A tryptophan, the bulkiest of the amino acids, sits in a largely helical site on the target, a bacterial PIN domain-containing protein. A 71-residue minibinder is designed against this site.

Target sequence: MKAVFIDTSAFLAALDKGDKFHPAAANKWSALARGKSELWTTDYVRLESWSLIQRRLGAEAVMAFQDDWLPLCKIHEVGPDGFERAAAQWRIAQRRNLSLVDLTSFDAMRQLAIRTALAFDQHFQEMGYLEVEA

Starting binder: MSLLDFALDNLGEDEGFVELIAELLRRRLPRGGRREALEEIEEGLERYLERVGATPEAREAARRVRRRVRR

The two are predicted to dock like this:
Amino acid sequence: MKAVFIDTSAFLAALDKGDKFHPAAANKWSALARGKSELWTTDYVRLESWSLIQRRLGAEAVMAFQDDWLPLCKIHEVGPDGFERAAAQWRIAQRRNLSLVDLTSFDAMRQLAIRTALAFDQHFQEMGYLEVEA
Amino acid sequence: MSLLDFALDNLGEDEGFVELIAELLRRRLPRGGRREALEEIEEGLERYLERVGATPEAREAARRVRRRVRR
Repeated sequence: MKAVFIDTSAFLAALDKGDKFHPAAANKWSALARGKSELWTTDYVRLESWSLIQRRLGAEAVMAFQDDWLPLCKIHEVGPDGFERAAAQWRIAQRRNLSLVDLTSFDAMRQLAIRTALAFDQHFQEMGYLEVEA
Repeated sequence: MSLLDFALDNLGEDEGFVELIAELLRRRLPRGGRREALEEIEEGLERYLERVGATPEAREAARRVRRRVRR
């Protein structure tokens, strides 16, 4: 069973039929289900996703995210140590506009030994993570 | 959109969408919520068939969901 990390962009692309990545998200989410992959995200991705989904799609979509989509995933807690490691990396990463959430995601992937992500944020590929194949 | 609607929108295209519905059932449900979830799924399948028409392909896709979620 292969573990896969799920980014905010993957949730949004699935929930928003108008997202330009929606068709690619459908194919990749289907592939994950076929492969019975173990799915992970973080509590920071959860917070970011909730906030963005509420703003763009409204309360009904937030309920779908919380009740339907998020439970497909195990949730890694970033915790204070994870925050501090990510913040230190943020200070160093001057050549990239990496968000703190992305850095906590990369830290979680390292700790969980996850090499594959479902994400439409190019920073995941730039960091050397594998894409989900549809 | 809900996970169920997401899977139903694409149901005839790939077996993975059948699996997504099955996973929804397994992950979302406390012990007492299974019957309600199955009713929701069946209502969704009826909407799917009404929307796309009861073609042989659509009926087969619906049958795959029913078999998968009742096991």

All structures and binding effects here are computed predictions, not laboratory findings. Each round makes swaps in the binder and compares the result with the parent sequence, the best design up to that point.

## Round 1

In the binder's second helix, Glu19 forms a salt bridge with target Lys36, and both it and Leu20 rest on target Ala33. Would Glu19 to Gln with Leu20 to Phe loosen the predicted grip?

Yes, it loosens. Phe20 reaches target Trp29 as well as Ala33, but neutral Gln19 gives up the salt bridge, a loss that may outweigh the added packing.

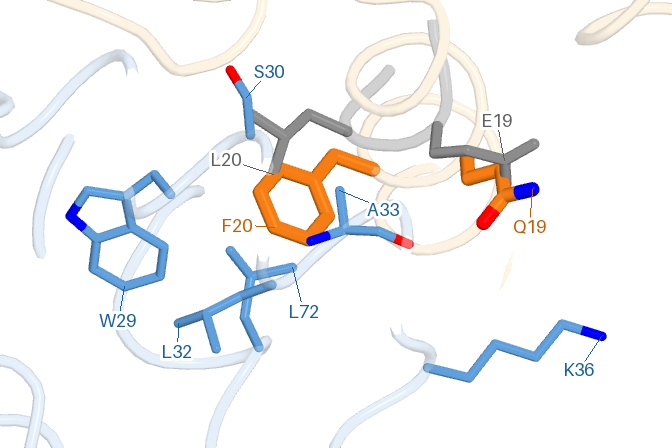
Leu20 to Phe and Glu19 to Gln near target Trp29, Ala33 and Lys36, with old side chains gray, new ones orange and target residues blue. Throughout, dashed lines are the polar contacts of just the one model drawn; the text goes by what most predictions agree on, which may be fewer bonds.

## Round 2

In the binder's first helix, Phe6 nestles against target Ala14, His22, Ala26, Trp29 and Trp69, while Asn10 grazes Ala26. Is Phe6 to Ile with Asn10 to Leu predicted to bind better or worse?

Far worse, with no reliable placement on the target. Branched isoleucine probably cannot fill the space a flat ring occupies, though Leu10 may contribute.

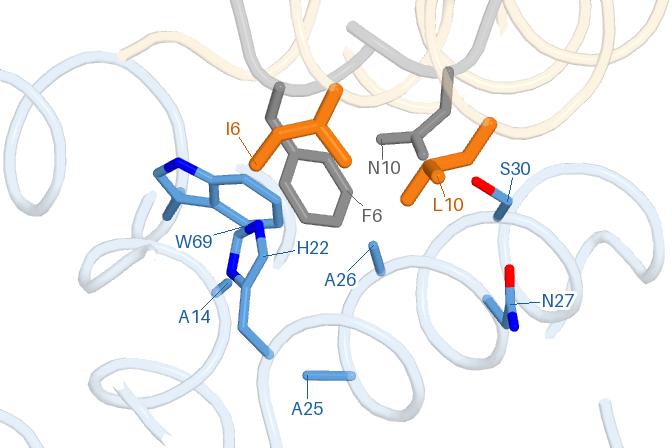
Phe6 to Ile and Asn10 to Leu near target His22, Ala26 and Trp69.

## Round 3

Phe6 occupies that aromatic pocket, and Glu23, in the second helix, leans on target Leu72. Is Phe6 to Met with Glu23 to Lys harmful or helpful to the modelled complex?

Very harmful: no dependable arrangement emerges. Flexible methionine may be a poor substitute for a rigid ring, but the charge reversal could also matter.

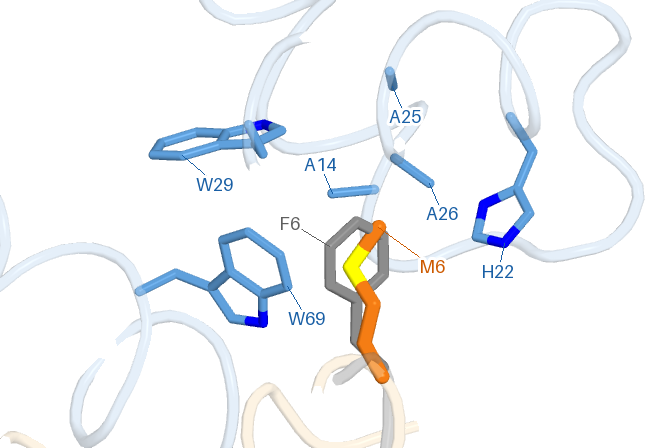
Phe6 to Met near target His22, Trp29 and Trp69.

## Round 4

Phe6 shares target Ala26 with the second helix's Phe17, which also covers target Ser30. Can Phe6 to Tyr with Phe17 to Ala out-bind the parent sequence in the model?

No, it falls far short. Tyr6 hydrogen-bonds to the Ala26 backbone but loses target Ala14 and Trp29, and Ala17 makes no lasting contact. The hydroxyl may displace the ring while alanine leaves a gap.

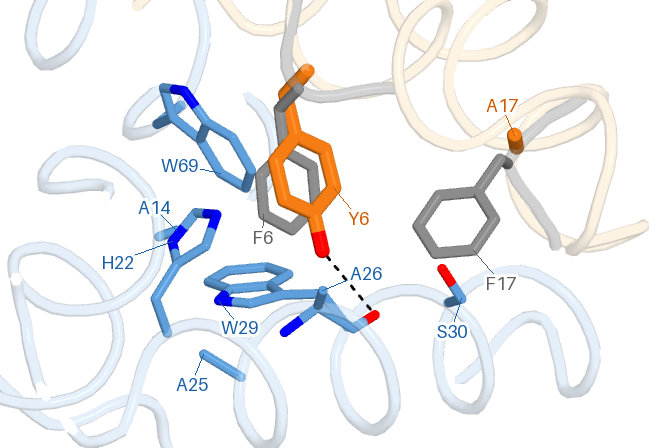
Phe6 to Tyr and Phe17 to Ala near target Ala26, Trp29 and Ser30.

## Round 5

The same two rings flank target Ala26. Would Phe6 to Tyr with Phe17 to Leu weaken the predicted hold?

Yes, greatly, and the binder's position becomes uncertain. A larger residue than alanine at 17 brings no rescue, which casts suspicion on Tyr6.

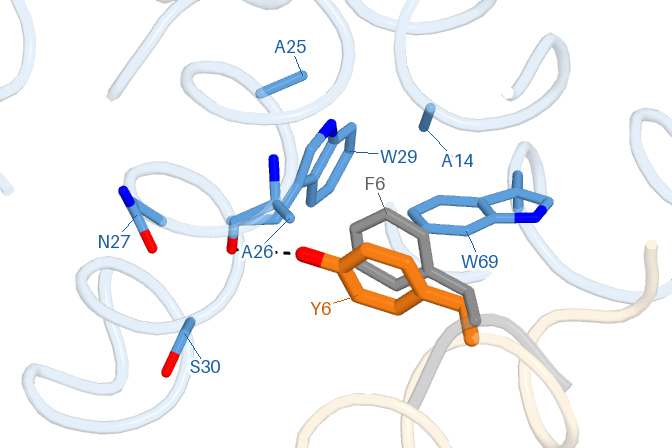
Phe6 to Tyr near target Ala26, Trp29 and Trp69.

## Round 6

Phe17 lies over target Ala26 and Ser30, and Arg27, farther along the second helix, meets target Pro71. Should Phe17 to Met with Arg27 to Asp bind better or worse?

Better; predicted binding improves, and both swaps enter the parent sequence. Met17 keeps Ala26, Asp27 only skims Pro71, and binder Glu23 eases off target Leu72. Methionine may fit this surface more comfortably, but the thinner contacts do not explain the gain.

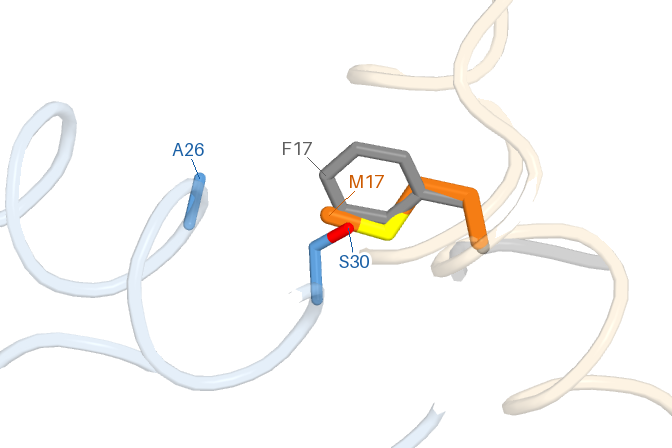
Phe17 to Met beside target Ala26 and Ser30.

## Round 7

Gly16, early in the second helix, lies just within reach of target Ser30, Ala33 and Arg34, and Leu20 rests on Ala33. Does Gly16 to His with Leu20 to His harm or help the computed complex?

It harms it badly, leaving no trustworthy placement. Two polar rings probably crowd the spot where the helices pass closely.

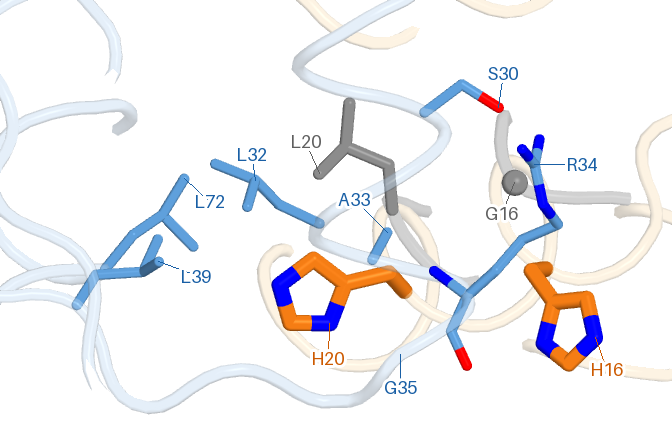
Leu20 to His and Gly16 to His, overlaid on the earlier pose, near target Ser30, Ala33 and Arg34.

## Round 8

Gly16 skims that same target helix, while Ala54, in a binder loop, has no lasting target contact. Can Gly16 to Ile with Ala54 to Asp beat the parent's predicted binding?

No, it falls far behind and finds no convincing position. Isoleucine probably needs more room than glycine leaves, though Asp54 could affect the binder's fold.

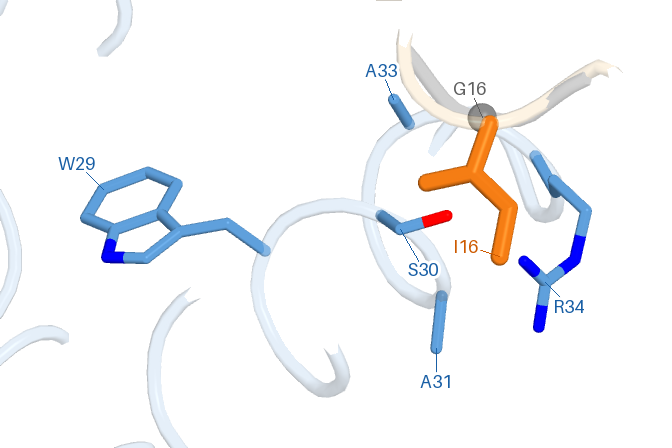
Gly16 to Ile, overlaid on the earlier pose, near target Ser30, Ala33 and Arg34.

## Round 9

Gly16 and Leu20 both face target Ala33. With Gly16 to Ala and Leu20 to Phe, would the modelled grip slacken?

Yes, sharply. Ala16 meets target Arg34 and Phe20 adds target Leu72, but binder Met17 slides from target Ala26 to Ser30, and binder Asp14 loses its hydrogen bond to Ser30. The extra bulk seems to shift the helix.

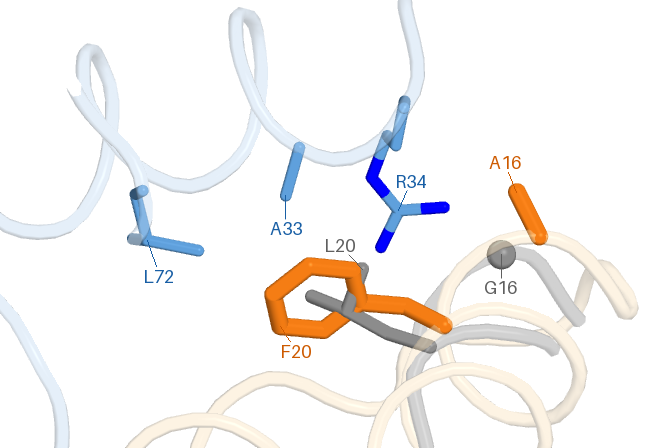
Leu20 to Phe and Gly16 to Ala near target Ala33, Arg34 and Leu72, with the old binder overlaid on the new pose.

## Round 10

Asp14, in the loop between the binder's first two helices, hydrogen-bonds to target Ser30 and pairs with target Arg34. Leu20 touches target Ala33. Is Asp14 to Leu with Leu20 to Val expected to bind better or worse?

Much worse, with no settled placement. Leucine can make neither polar interaction, and shorter valine may pack less well.

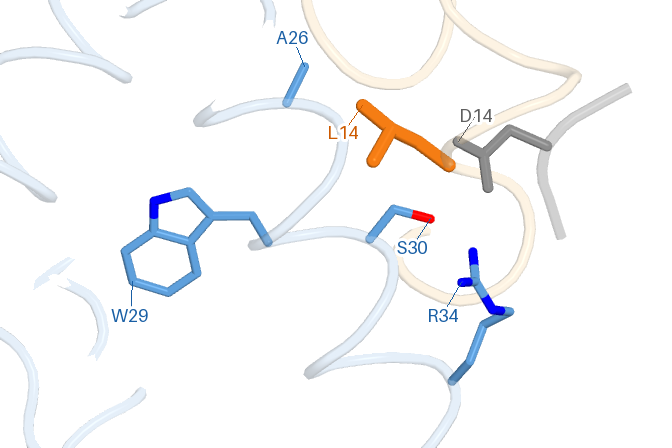
Asp14 to Leu, overlaid on the earlier pose, near target Ser30 and Arg34.

## Round 11

In the second helix, Glu23 now only brushes target Leu72, and Leu24 grazes target Asp68. Is Glu23 to Leu with Leu24 to Ile harmful or helpful in the prediction?

Neither; it is roughly neutral, and the parent sequence stays. Leu23 settles against Leu72 while Ile24 loses touch with the target, so a gain and a loss may cancel.

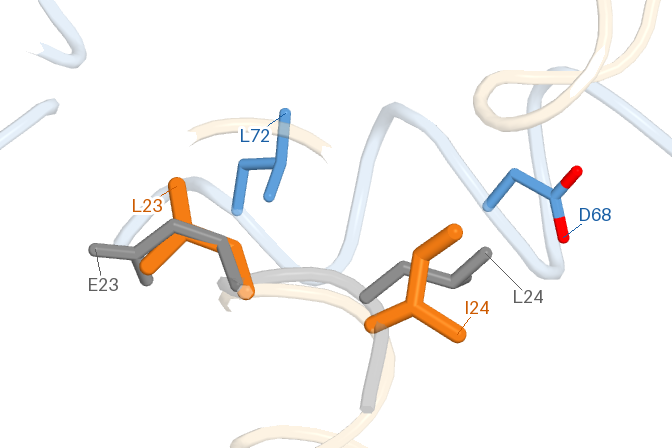
Glu23 to Leu and Leu24 to Ile near target Asp68 and Leu72.

## Round 12

Asp14 holds target Ser30 and Arg34, while Gly33, in a binder loop, has no regular contact. Can Asp14 to Ser with Gly33 to Glu outdo the parent in computed binding?

No, it falls short. Ser14 keeps the hydrogen bond but not the salt bridge, and Glu33 stays clear of the target. The missing charge at 14 is the likely cost.

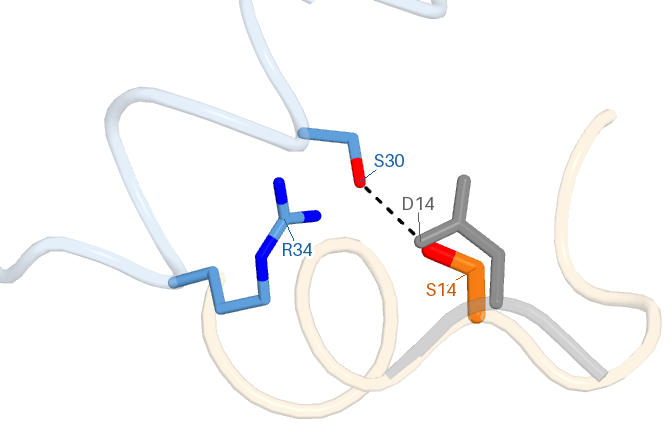
Asp14 to Ser beside target Ser30 and Arg34.

## Round 13

Phe6 sits against target Trp29 and Trp69, and Glu23 skims target Leu72. Would Phe6 to Met with Glu23 to Arg cost predicted grip?

Yes, a great deal, and the placement is unreliable. As in round 3, the missing ring is the likelier cause, though both variants also put a positive charge at 23.

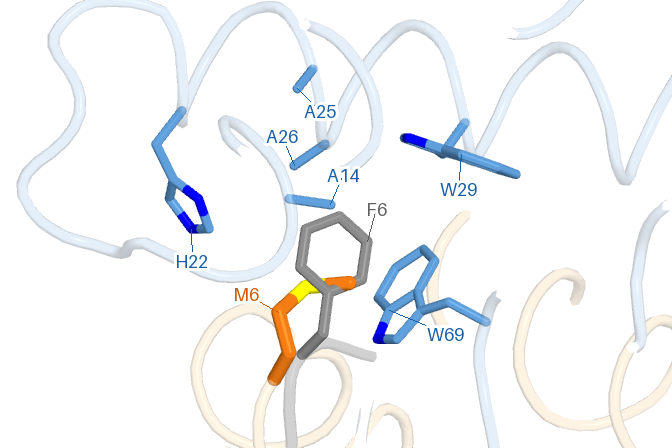
Phe6 to Met near target Ala14, Trp29 and Trp69.

## Round 14

Asp14 pairs with target Arg34, and Leu24 lightly touches target Asp68. Does Asp14 to Arg with Leu24 to Ala bind better or worse in the model?

Far worse. Arg14 lies along target Ala26, Asn27 and Ser30, hydrogen-bonding to Asn27, while Ala24 is out of contact. These new contacts apparently cannot repay the lost salt bridge and the smaller side chain at 24.

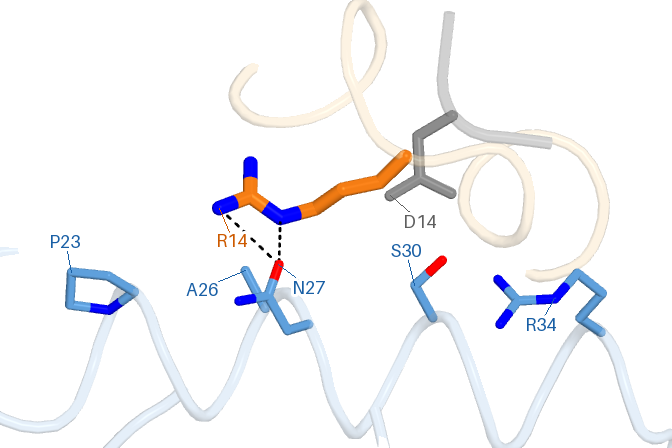
Asp14 to Arg near target Ala26, Asn27, Ser30 and Arg34.

## Round 15

Glu23 and Asp27 make only glancing contact with target Leu72 and Pro71, respectively. Is Glu23 to Leu with Asp27 to Asn harmful or helpful to the predicted complex?

Helpful, and both swaps join the parent sequence. Leu23 presses on Leu72, and Asn27 hydrogen-bonds to the Pro71 backbone, whose carbonyl can accept a bond from an amide but not from charged aspartate. Binder Met17 also gains target Ser30. Leu23 appeared in neutral round 11 too, but its different partner there prevents dividing the credit.

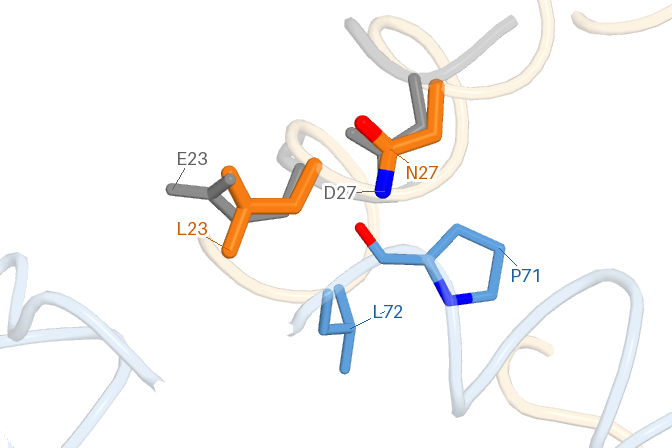
Asp27 to Asn and Glu23 to Leu beside target Pro71 and Leu72.

## Round 16

Leu3, in the first helix, tucks against target Asp68, Trp69 and Leu72, while binder Asn27 bonds to target Pro71. Can Leu3 to Tyr with Asn27 to Ser top the parent's predicted binding?

No, it falls well short, by a large margin. Tyr3 keeps the same neighbors, but Ser27 loses the hydrogen bond. Binder Leu23 leaves Leu72 and binder Glu19 parts from target Lys36, suggesting that the second helix shifts.

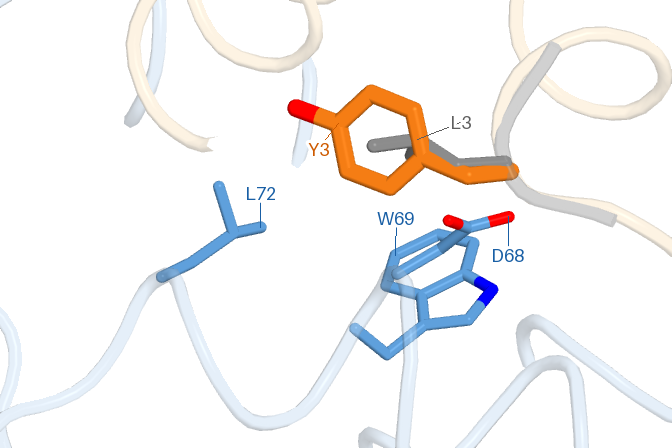
Leu3 to Tyr near target Asp68, Trp69 and Leu72.

## Round 17

Phe6 fills the aromatic pocket, and Leu23 rests on target Leu72. Would Phe6 to Gln with Leu23 to Val loosen the computed grip?

Yes, drastically, with no credible placement. Polar glutamine probably suits the pocket poorly, and valine may not reach Leu72.

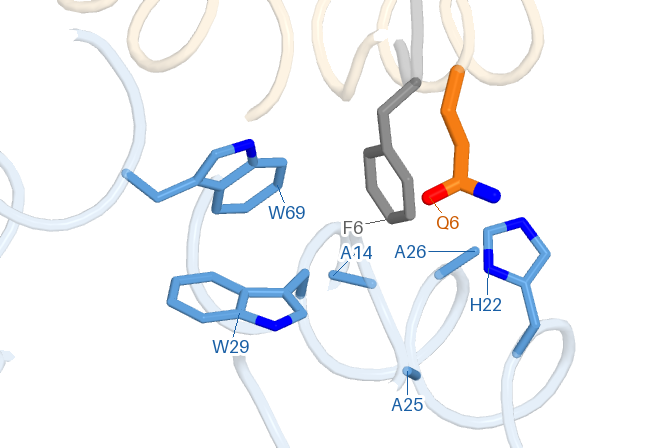
Phe6 to Gln near target His22, Trp29 and Trp69.

## What the target wants

The best design comes from round 15 and is predicted to bind far better than the start, with a confidently modelled interface. Its net swaps are Phe17 to Met, Glu23 to Leu and Arg27 to Asn.

Final binder: MSLLDFALDNLGEDEGMVELIALLLRNRLPRGGRREALEEIEEGLERYLERVGATPEAREAARRVRRRVRR

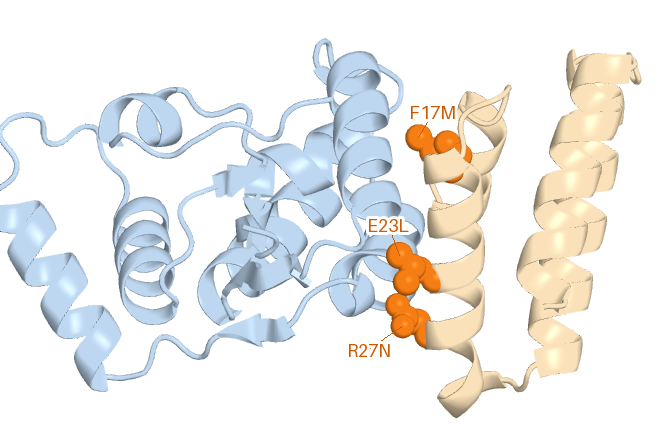
The final complex, with the target pale blue, the binder pale orange and side chains that differ from the start as orange spheres.

Because swaps come in pairs, the preference at any one position is an inference. The predictions favor phenylalanine at binder position 6, against target Trp29 and Trp69; every variant replacing it fares far worse. Around it they favor flexible or moderate-sized nonpolar side chains: Met17 on target Ala26 and Ser30, Leu20 on Ala33, and Leu3 and Leu23 by Leu72. Glycine at 16 appears to let the helices pass closely.

Among polar contacts, they favor binder Asp14 and Glu19 opposite target Arg34 and Lys36, and Asn27 bonding to the target Pro71 backbone. The final model also has untested salt bridges from binder Asp9 and Arg28 to target Lys17 and Asp68, and backbone bonds from binder Met1 and side-chain or backbone anchoring nearby at target Leu15 and Trp69.

The predictions argue against removing the acids at 14 and 19, adding bulk at 3, 16 or 20, or replacing the ring at 6, even with tyrosine.